# Side-chain swaps in a nanobody against a Methanocella peroxiredoxin

Target, a thioredoxin-dependent peroxiredoxin from an unclassified Methanocella: MYRMGSRPQVGEKAPGFILRDCLGEDIGLSEYKGKRNVILAFYRGQSDKYSMEWLSQLRDDYIAFRGMDTEVLAVGPDNIENTLNIGGRYDIPFKLLCDPGLEVVRQYGVYDDIMDNAMTSAFLIDMEGIIRYMYVGKVPQDVPSNVELIKHLRDVISE

Starting nanobody (VHH): EVQLQASGGGFVQPGGSLRLSCAASGSLRGYFYMGWFRQAPGKEREFVSAISLDGPGRSYYADSVKGRFTISRDNSKNTVYLQMNSLRAEDTATYYCAPARFPGSTKGSDYWGQGTQVTVSS

Backbone model:
Amino acid sequence: MYRMGSRPQVGEKAPGFILRDCLGEDIGLSEYKGKRNVILAFYRGQSDKYSMEWLSQLRDDYIAFRGMDTEVLAVGPDNIENTLNIGGRYDIPFKLLCDPGLEVVRQYGVYDDIMDNAMTSAFLIDMEGIIRYMYVGKVPQDVPSNVELIKHLRDVISE
Amino acid sequence: EVQLQASGGGFVQPGGSLRLSCAASGSLRGYFYMGWFRQAPGKEREFVSAISLDGPGRSYYADSVKGRFTISRDNSKNTVYLQMNSLRAEDTATYYCAPARFPGSTKGSDYWGQGTQVTVSS
């Protein structure tokens, strides 16, 4: 039985983490404080076609996200080598972070113990490190649209 | 479209140094990185280094060149450099610069230009 003791909620501080990206560099969530908003996307890995479609969807509007001072951090369960293959195959310009132990997935309360993988999910985190929007999919293809992400980003920026 | 001009190659002994330059003109829309790639005769083109085109820029290196090569950009953002130290015979290749959508890609981009020859031999 999965027990979610602490899924962070909208208005709360996003839990901090440091993960290795697919090129071997450590990326910490705190490095974006005061610099960029973050779309933190948990995906299910290279063998899940809905995850690959979702990363491609995010890629297709990455220019728009960057124009809104927003970075995308996509967290998946693959090792560094397989995550590097994702980046090359799908031309992913944003950060692909490796969570093969599913530790950050659990920290964010989006671990599905039946599937032993992430619930496909997105967190919009502002420059102060506060969660402003959260989407947790019920099935792997259940992802937020880019229009919805941009709408919530506009709300963050207009404050 | 984008035009890229790599320069600074030459002949050098093992252990020596060279500094390559890449001047870019035109629009880089849709590309977030500038990369260095190399191709030795009879080999596939391979990734060497990349630098992010925004902010202070994050740098990336192939394992074979880490600690020996340093990529940088000038303030004008029109030129990237590759400082190559402790050169080895296996670094002999034609070096190309190209914009990239993903920094680890061996494909780079749609442009390659003529490149600049680096030859490391005693």

The site has a largely nonpolar part and a charged part. In the first, binder CDR1 residues F32 and Y33 meet target P93, with F32 also reaching Y62 and I63. From CDR3, F102 lies against target C22, L84, G87 and G88, and P103 against L23. In the charged part, CDR2 residue D54 forms salt bridges with target R36 and R66, and binder R58 pairs with target E31. Numbering runs sequentially along each chain and follows no antibody scheme.

All structures and binding effects described here are computed rather than measured. Each mutant is built on and compared with the reference, the best design so far.

## P56→F

P56→F in CDR2 is predicted to be neutral. Proline has no lasting contact with the target, whereas phenylalanine rests against target Y32, K35 and R36. Nearby, binder D54 gives up target R66 and gains a salt bridge to K95 and a backbone hydrogen bond with R36. These gains and losses may cancel. The starting design remains the reference.

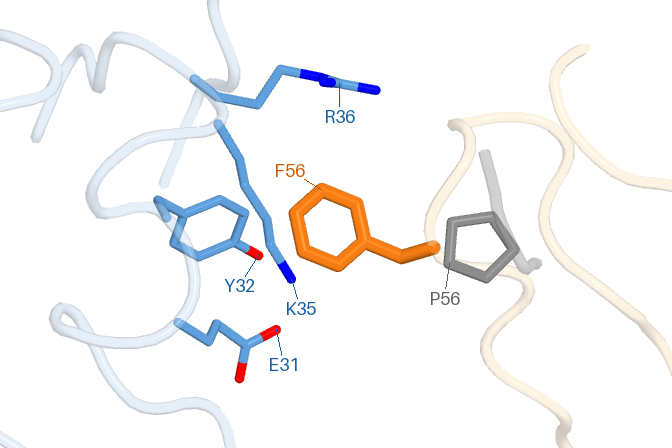
P56→F, with the old side chain in gray, the new one in orange, and target E31, Y32, K35 and R36 in blue. Each close-up shows one of several predicted models, with close polar atoms joined by dashes; the discussion ignores those that don't recur across predictions.

## G30→Y

With G30→Y in CDR1, the nanobody is predicted to bind more weakly. Glycine only grazes target I63, and the tyrosine mutant cannot be placed reliably. The loop may need glycine's small size or backbone freedom, though no contact shows this. The swap is dropped.

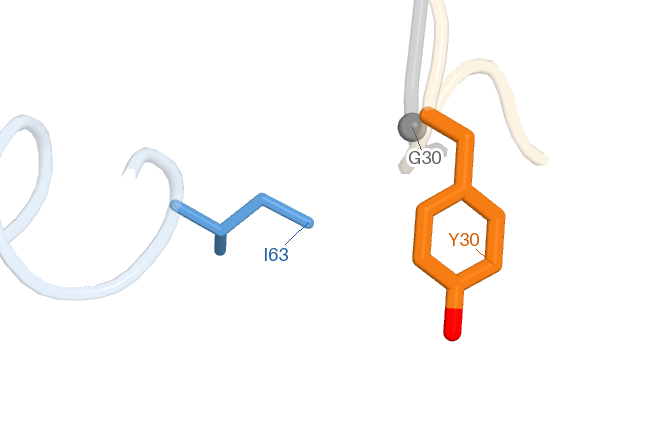
G30→Y beside target I63.

## A100→R

The modelled interaction gets stronger with A100→R in CDR3. Neither alanine nor arginine holds a consistent contact with the target, so the contacts do not explain the gain. An effect on loop shape or overall charge is possible. This mutant becomes the reference.

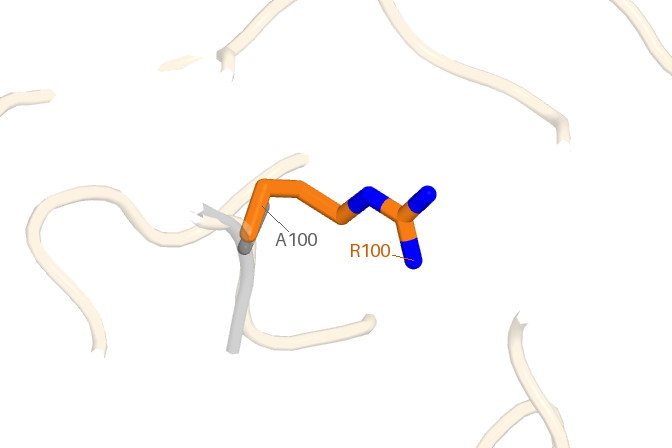
A100→R, with no target residue near enough to draw.

## S52→E

S52→E in CDR2 is predicted to be beneficial. Serine has no regular partner, but the longer, negatively charged glutamate forms a salt bridge with target K95. That pairing appears to outweigh both the nearby like charge of target E71 and the loss of packing between binder D54 and target R66. E52 joins R100 in the reference.

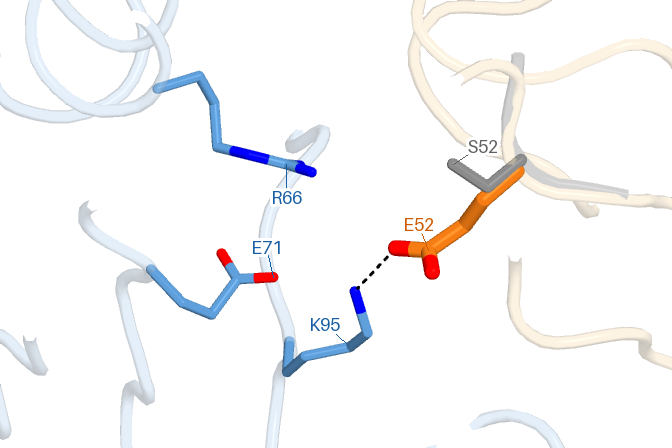
S52→E among target R66, E71 and K95.

## G55→I

The CDR2 mutant G55→I ranks about level with the reference. Position 55 goes from having no persistent contact to making backbone hydrogen bonds with target R36 and R66. Such bonds may do little more than replace bonds to water, which would fit the unchanged ranking. The reference keeps glycine.

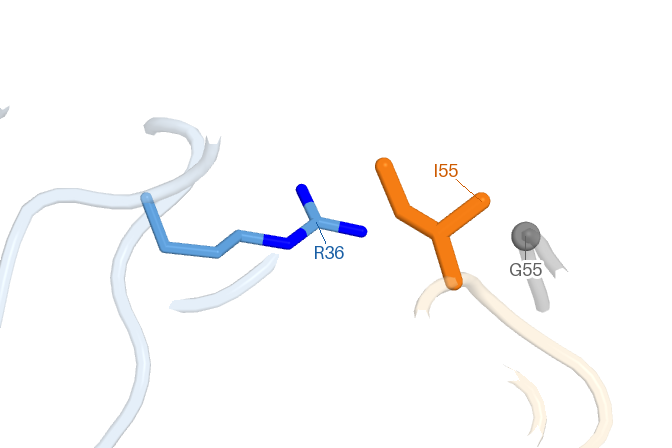
G55→I next to target R36.

## L53→F, G55→I and P56→F

Combining L53→F, G55→I and P56→F in CDR2 gives a mutant that is expected to be a stronger binder. None of the old residues engages the target steadily. Now F53 makes a backbone hydrogen bond with target R66, I55 brushes target K35 and R36, and F56 lies against target Y32, K35 and R36.

The swaps at 55 and 56 are each neutral when made singly, but L53→F is not tested alone. The gain could come from it or from the residues shaping the loop together. All three enter the reference.

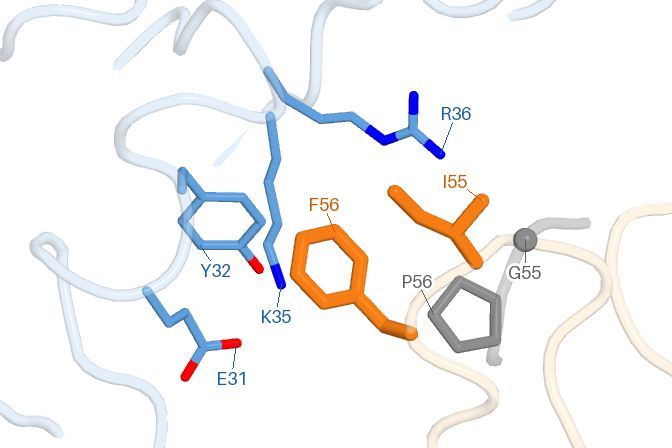
P56→F and G55→I with target E31, Y32, K35 and R36.

## F53→P

F53→P ranks worse. The backbone hydrogen bond with target R66 disappears. In CDR3, R101 loses target D91 and F102 loses target I92, while a new hydrogen bond from binder R58 to the backbone of target D26 does not compensate. Proline restricts the backbone and lacks an amide hydrogen, so it plausibly alters CDR2 and shifts how the nanobody sits. F53 stays.

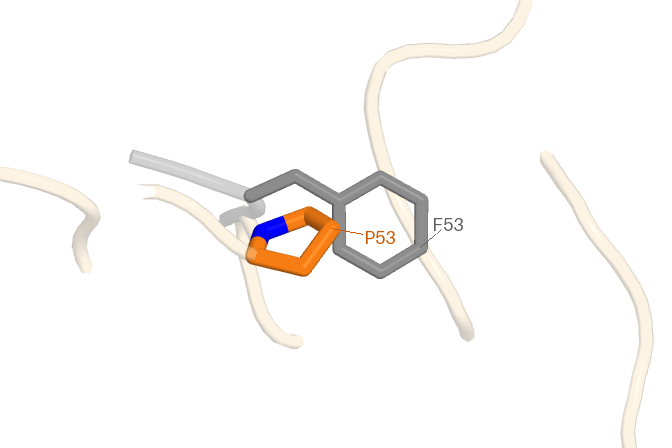
F53→P, with no target residue within drawing range.

## T106→S

Predicted binding is essentially unchanged by T106→S in CDR3. Neither side chain keeps hold of the target, so threonine's extra methyl group seems unimportant. Elsewhere, binder D54 regains its packing against target R66 with no evident benefit. The swap is not carried forward.

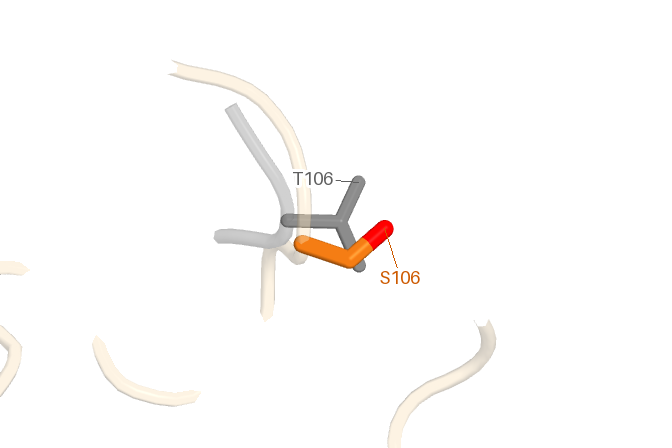
T106→S, with no target residue close enough to show.

## F102→I

F102→I in CDR3 is predicted to be strongly deleterious. In the reference, the ring spreads across target C22, L84, G87, G88, D91 and I92, of which isoleucine retains only I92. Binder Y33 also loses its hydrogen bond and packing with target P93, and binder E52 loses the salt bridge it makes to target R66 in the reference.

Glycines in a helix leave a shallow surface where a flat ring can approach the backbone. A shorter, branched side chain probably cannot cover that surface, even though it is also hydrophobic. The reference keeps F102.

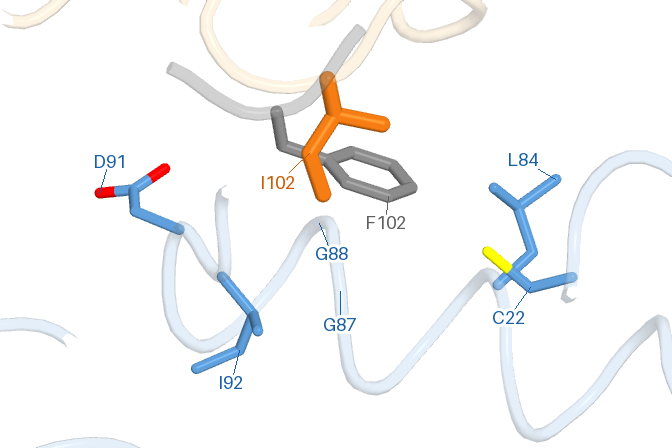
F102→I with target C22, L84, G87, G88, D91 and I92.

## Y33→N, R58→S and P103→T

The mutant carrying Y33→N, R58→S and P103→T is predicted to bind far more weakly. In the reference, Y33 lies on target P93 and hydrogen-bonds to its backbone, R58 rests on target I27 while pairing with E31, and P103 covers target L23. The mutant has no dependable bound arrangement. Small polar replacements in all three CDRs probably remove too much support, but the loss cannot be assigned to any one swap. None is kept.

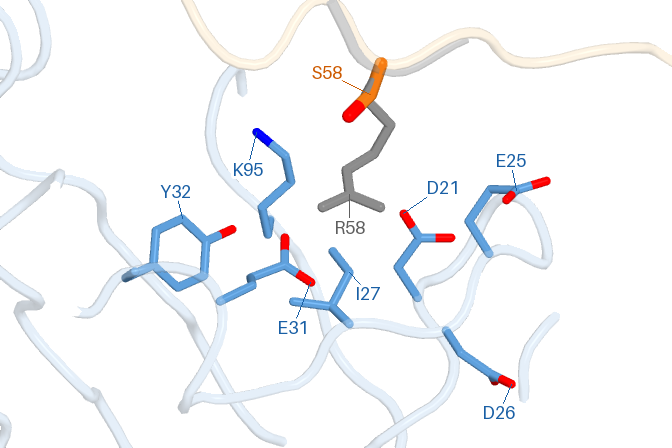
R58→S, with the mutant laid onto the earlier design's pose, near target D26, I27, E31, Y32 and K95.

## F32→L, R58→D and F102→H

Together, F32→L, R58→D and F102→H rank far worse. The mutant's position on the target is uncertain, leaving only the old contacts as a guide. Leucine offers less surface than F32, which spans target Y62, I63, R66 and P93. Aspartate at 58 reverses the charge facing target E31, and histidine at 102 brings a smaller, more polar ring to a mostly nonpolar patch. Any of these could contribute, and the reference stands.

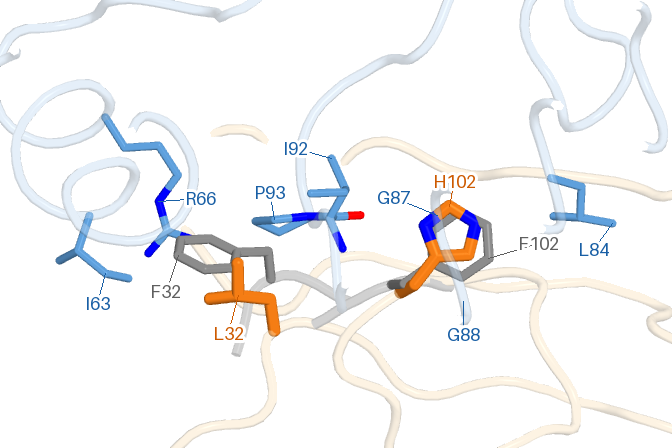
F102→H and F32→L with target I63, R66, L84, G87, G88, I92 and P93.

## E52→D, R58→Y and R101→P

With E52→D, R58→Y and R101→P, the modelled interaction gets much weaker. The shorter D52 still pairs with target K95 but no longer with R66. Y58 lies against target I27, Y32 and K95 and hydrogen-bonds to E31 and Y32, though the salt bridge to E31 is gone. P101 keeps the contact with target D91. Elsewhere, binder F102 loses target I92 and binder I55 settles against target R36.

Lost charge pairs or a stiffened CDR3 may outweigh the tyrosine's new contacts, but these effects cannot be separated. The mutant is set aside.

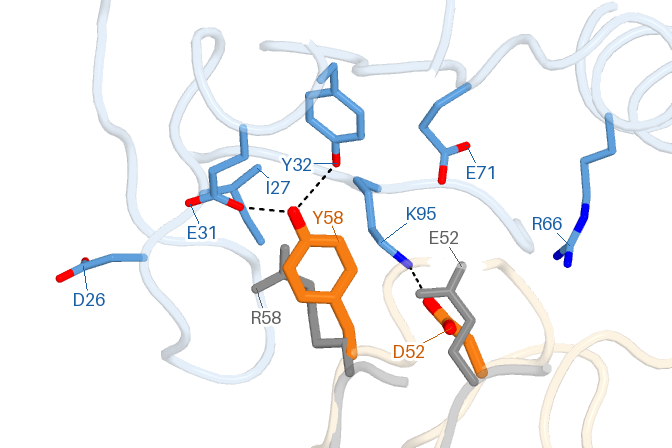
R58→Y and E52→D with target I27, E31, Y32, R66, E71 and K95.

## P103→L

P103→L in CDR3 is expected to give a much weaker binder. Leucine meets target L23 just as proline does, and the differences lie farther away. Binder F32 loses target I63, Y33 loses its packing against target P93, and E52 loses its salt bridge to target R66. Binder R58 also comes near the like charge of target K95.

Added packing of binder D54 and I55 against target R66 and R36, respectively, does not make up for this. Proline may hold CDR3 in a shape that seats the other loops, and it stays.

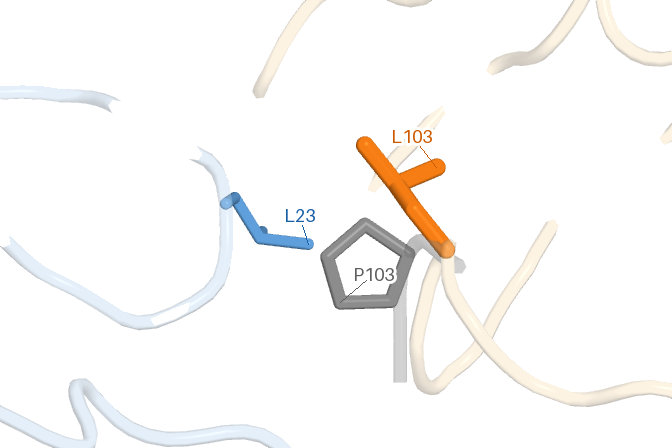
P103→L beside target L23.

## F56→L

F56→L leaves the modelled interaction about as strong as before. Leucine keeps target Y32 and K35 but lets go of R36, while binder D54 gains packing against target R66. An aromatic ring appears unnecessary at this CDR2 position. The reference retains F56.

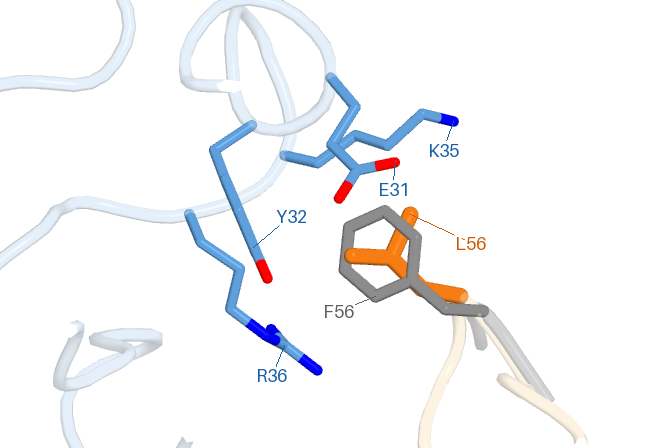
F56→L with target E31, Y32, K35 and R36.

## I55→V

Shortening the side chain with I55→V is predicted to be neutral. Isoleucine only skims target K35 and R36, and valine skims R36 alone. With so little contact at stake, the missing carbon probably matters little. I55 remains.

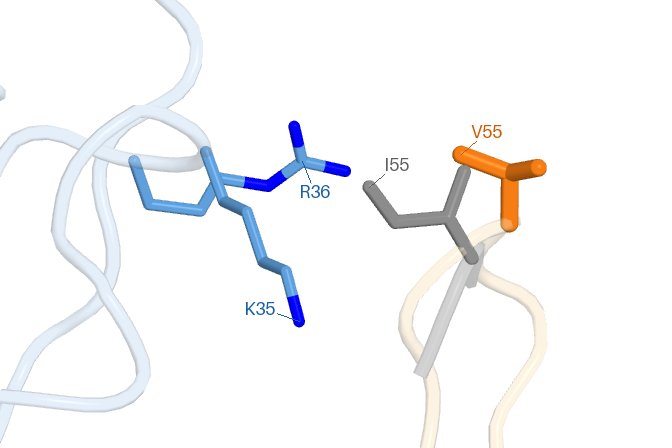
I55→V near target K35 and R36.

## I55→G, P103→T and G104→N

Predicted binding is far weaker after I55→G, P103→T and G104→N. In the reference, I55 lightly touches target K35 and R36, P103 rests on target L23, and G104 grazes that same leucine. No reliable placement emerges for the mutant. Replacing adjacent proline and glycine residues could reshape CDR3, in line with P103→L, although this combination isolates no single cause. All three swaps are dropped.

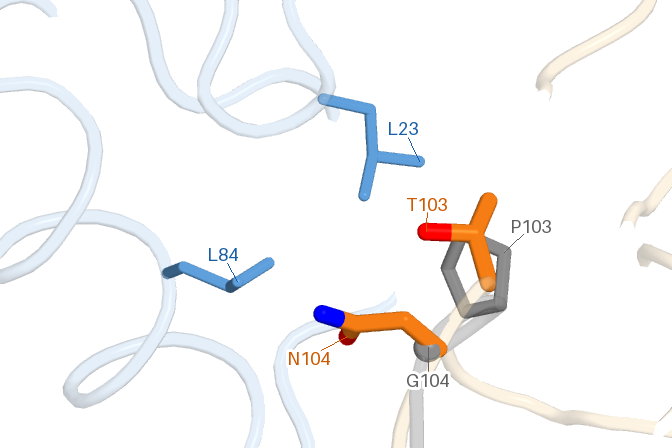
G104→N and P103→T with target L23 and L84.

## F56→R

F56→R is predicted to be deleterious. Arginine keeps contact with target K35 but loses Y32 and R36, while binder R58 gains a hydrogen bond to the backbone of target D26. Lost packing alone is a doubtful explanation, because proline and phenylalanine rank alike in the starting design. More likely, a positive charge is unwelcome beside target K35 and R36. The reference is unchanged.

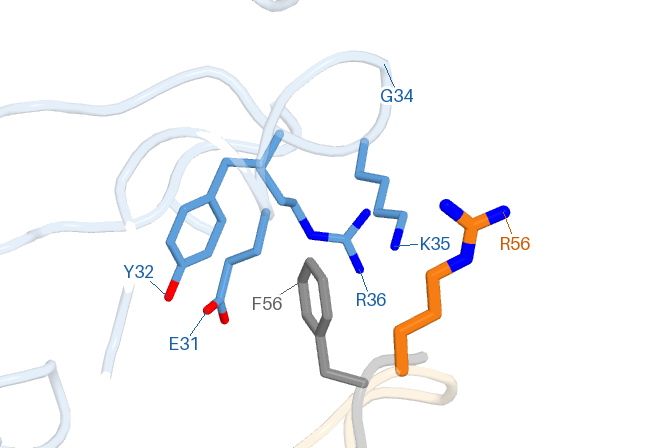
F56→R with target E31, Y32, G34, K35 and R36.

## E52→W

The E52→W mutant ranks far worse. Glutamate bridges target R66 and K95, whereas the tryptophan mutant has no trustworthy bound structure. Serine also lacks the charge yet allows a defined complex, so tryptophan's bulk probably adds to the cost of losing the salt bridges. E52 is retained.

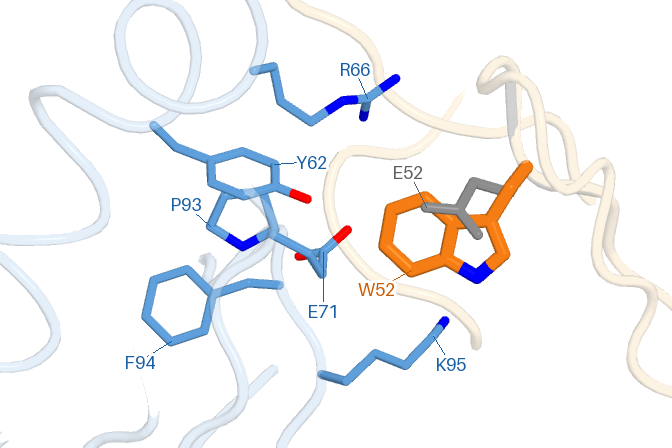
E52→W with target Y62, R66, E71, P93, F94 and K95.

## The resulting design and what the target favors

Best design overall: EVQLQASGGGFVQPGGSLRLSCAASGSLRGYFYMGWFRQAPGKEREFVSAIEFDIFGRSYYADSVKGRFTISRDNSKNTVYLQMNSLRAEDTATYYCAPRRFPGSTKGSDYWGQGTQVTVSS

It carries S52→E, L53→F, G55→I, P56→F and A100→R. It ranks far better than the starting nanobody, and its interface is predicted with confidence.

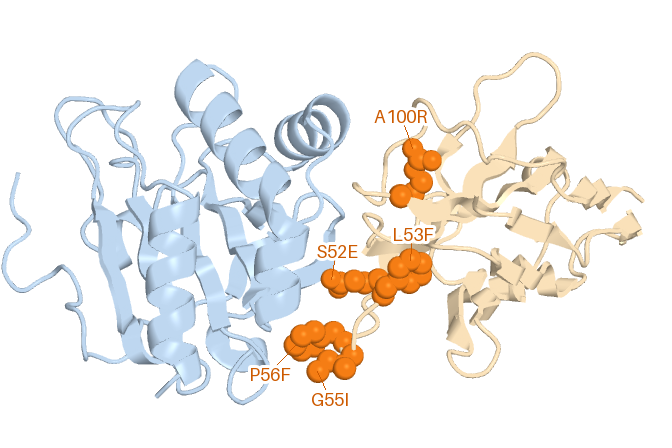
The final complex, with the target in pale blue, the binder in pale orange and the side chains that differ from the start as orange spheres.

On the nonpolar part of the site, the predictions favor a flat aromatic ring at binder 102, over target L84, G87 and G88, followed by proline at 103 against target L23. Single swaps support both choices. Binder F32 and Y33 around target P93, and R58 opposite target E31, also look worth keeping, although they are changed only in combinations. Framework Y60 contacts target D21, L23 and E25 but is untested.

On the charged part, the predictions favor glutamate at binder 52, reaching target R66 and K95, alongside binder D54, which pairs with target R36 and R66. Binder F53, I55 and F56 help as a set, with valine tolerated at 55 and leucine at 56. Arginine at 100 is favored for reasons the contacts do not reveal.

The predictions argue against bulky rings at binder 30 and 52, proline at 53, and positive charge at 56. They also caution against treating nonpolar residues as interchangeable at 102 and 103, where shape appears to matter for the seating of the whole nanobody.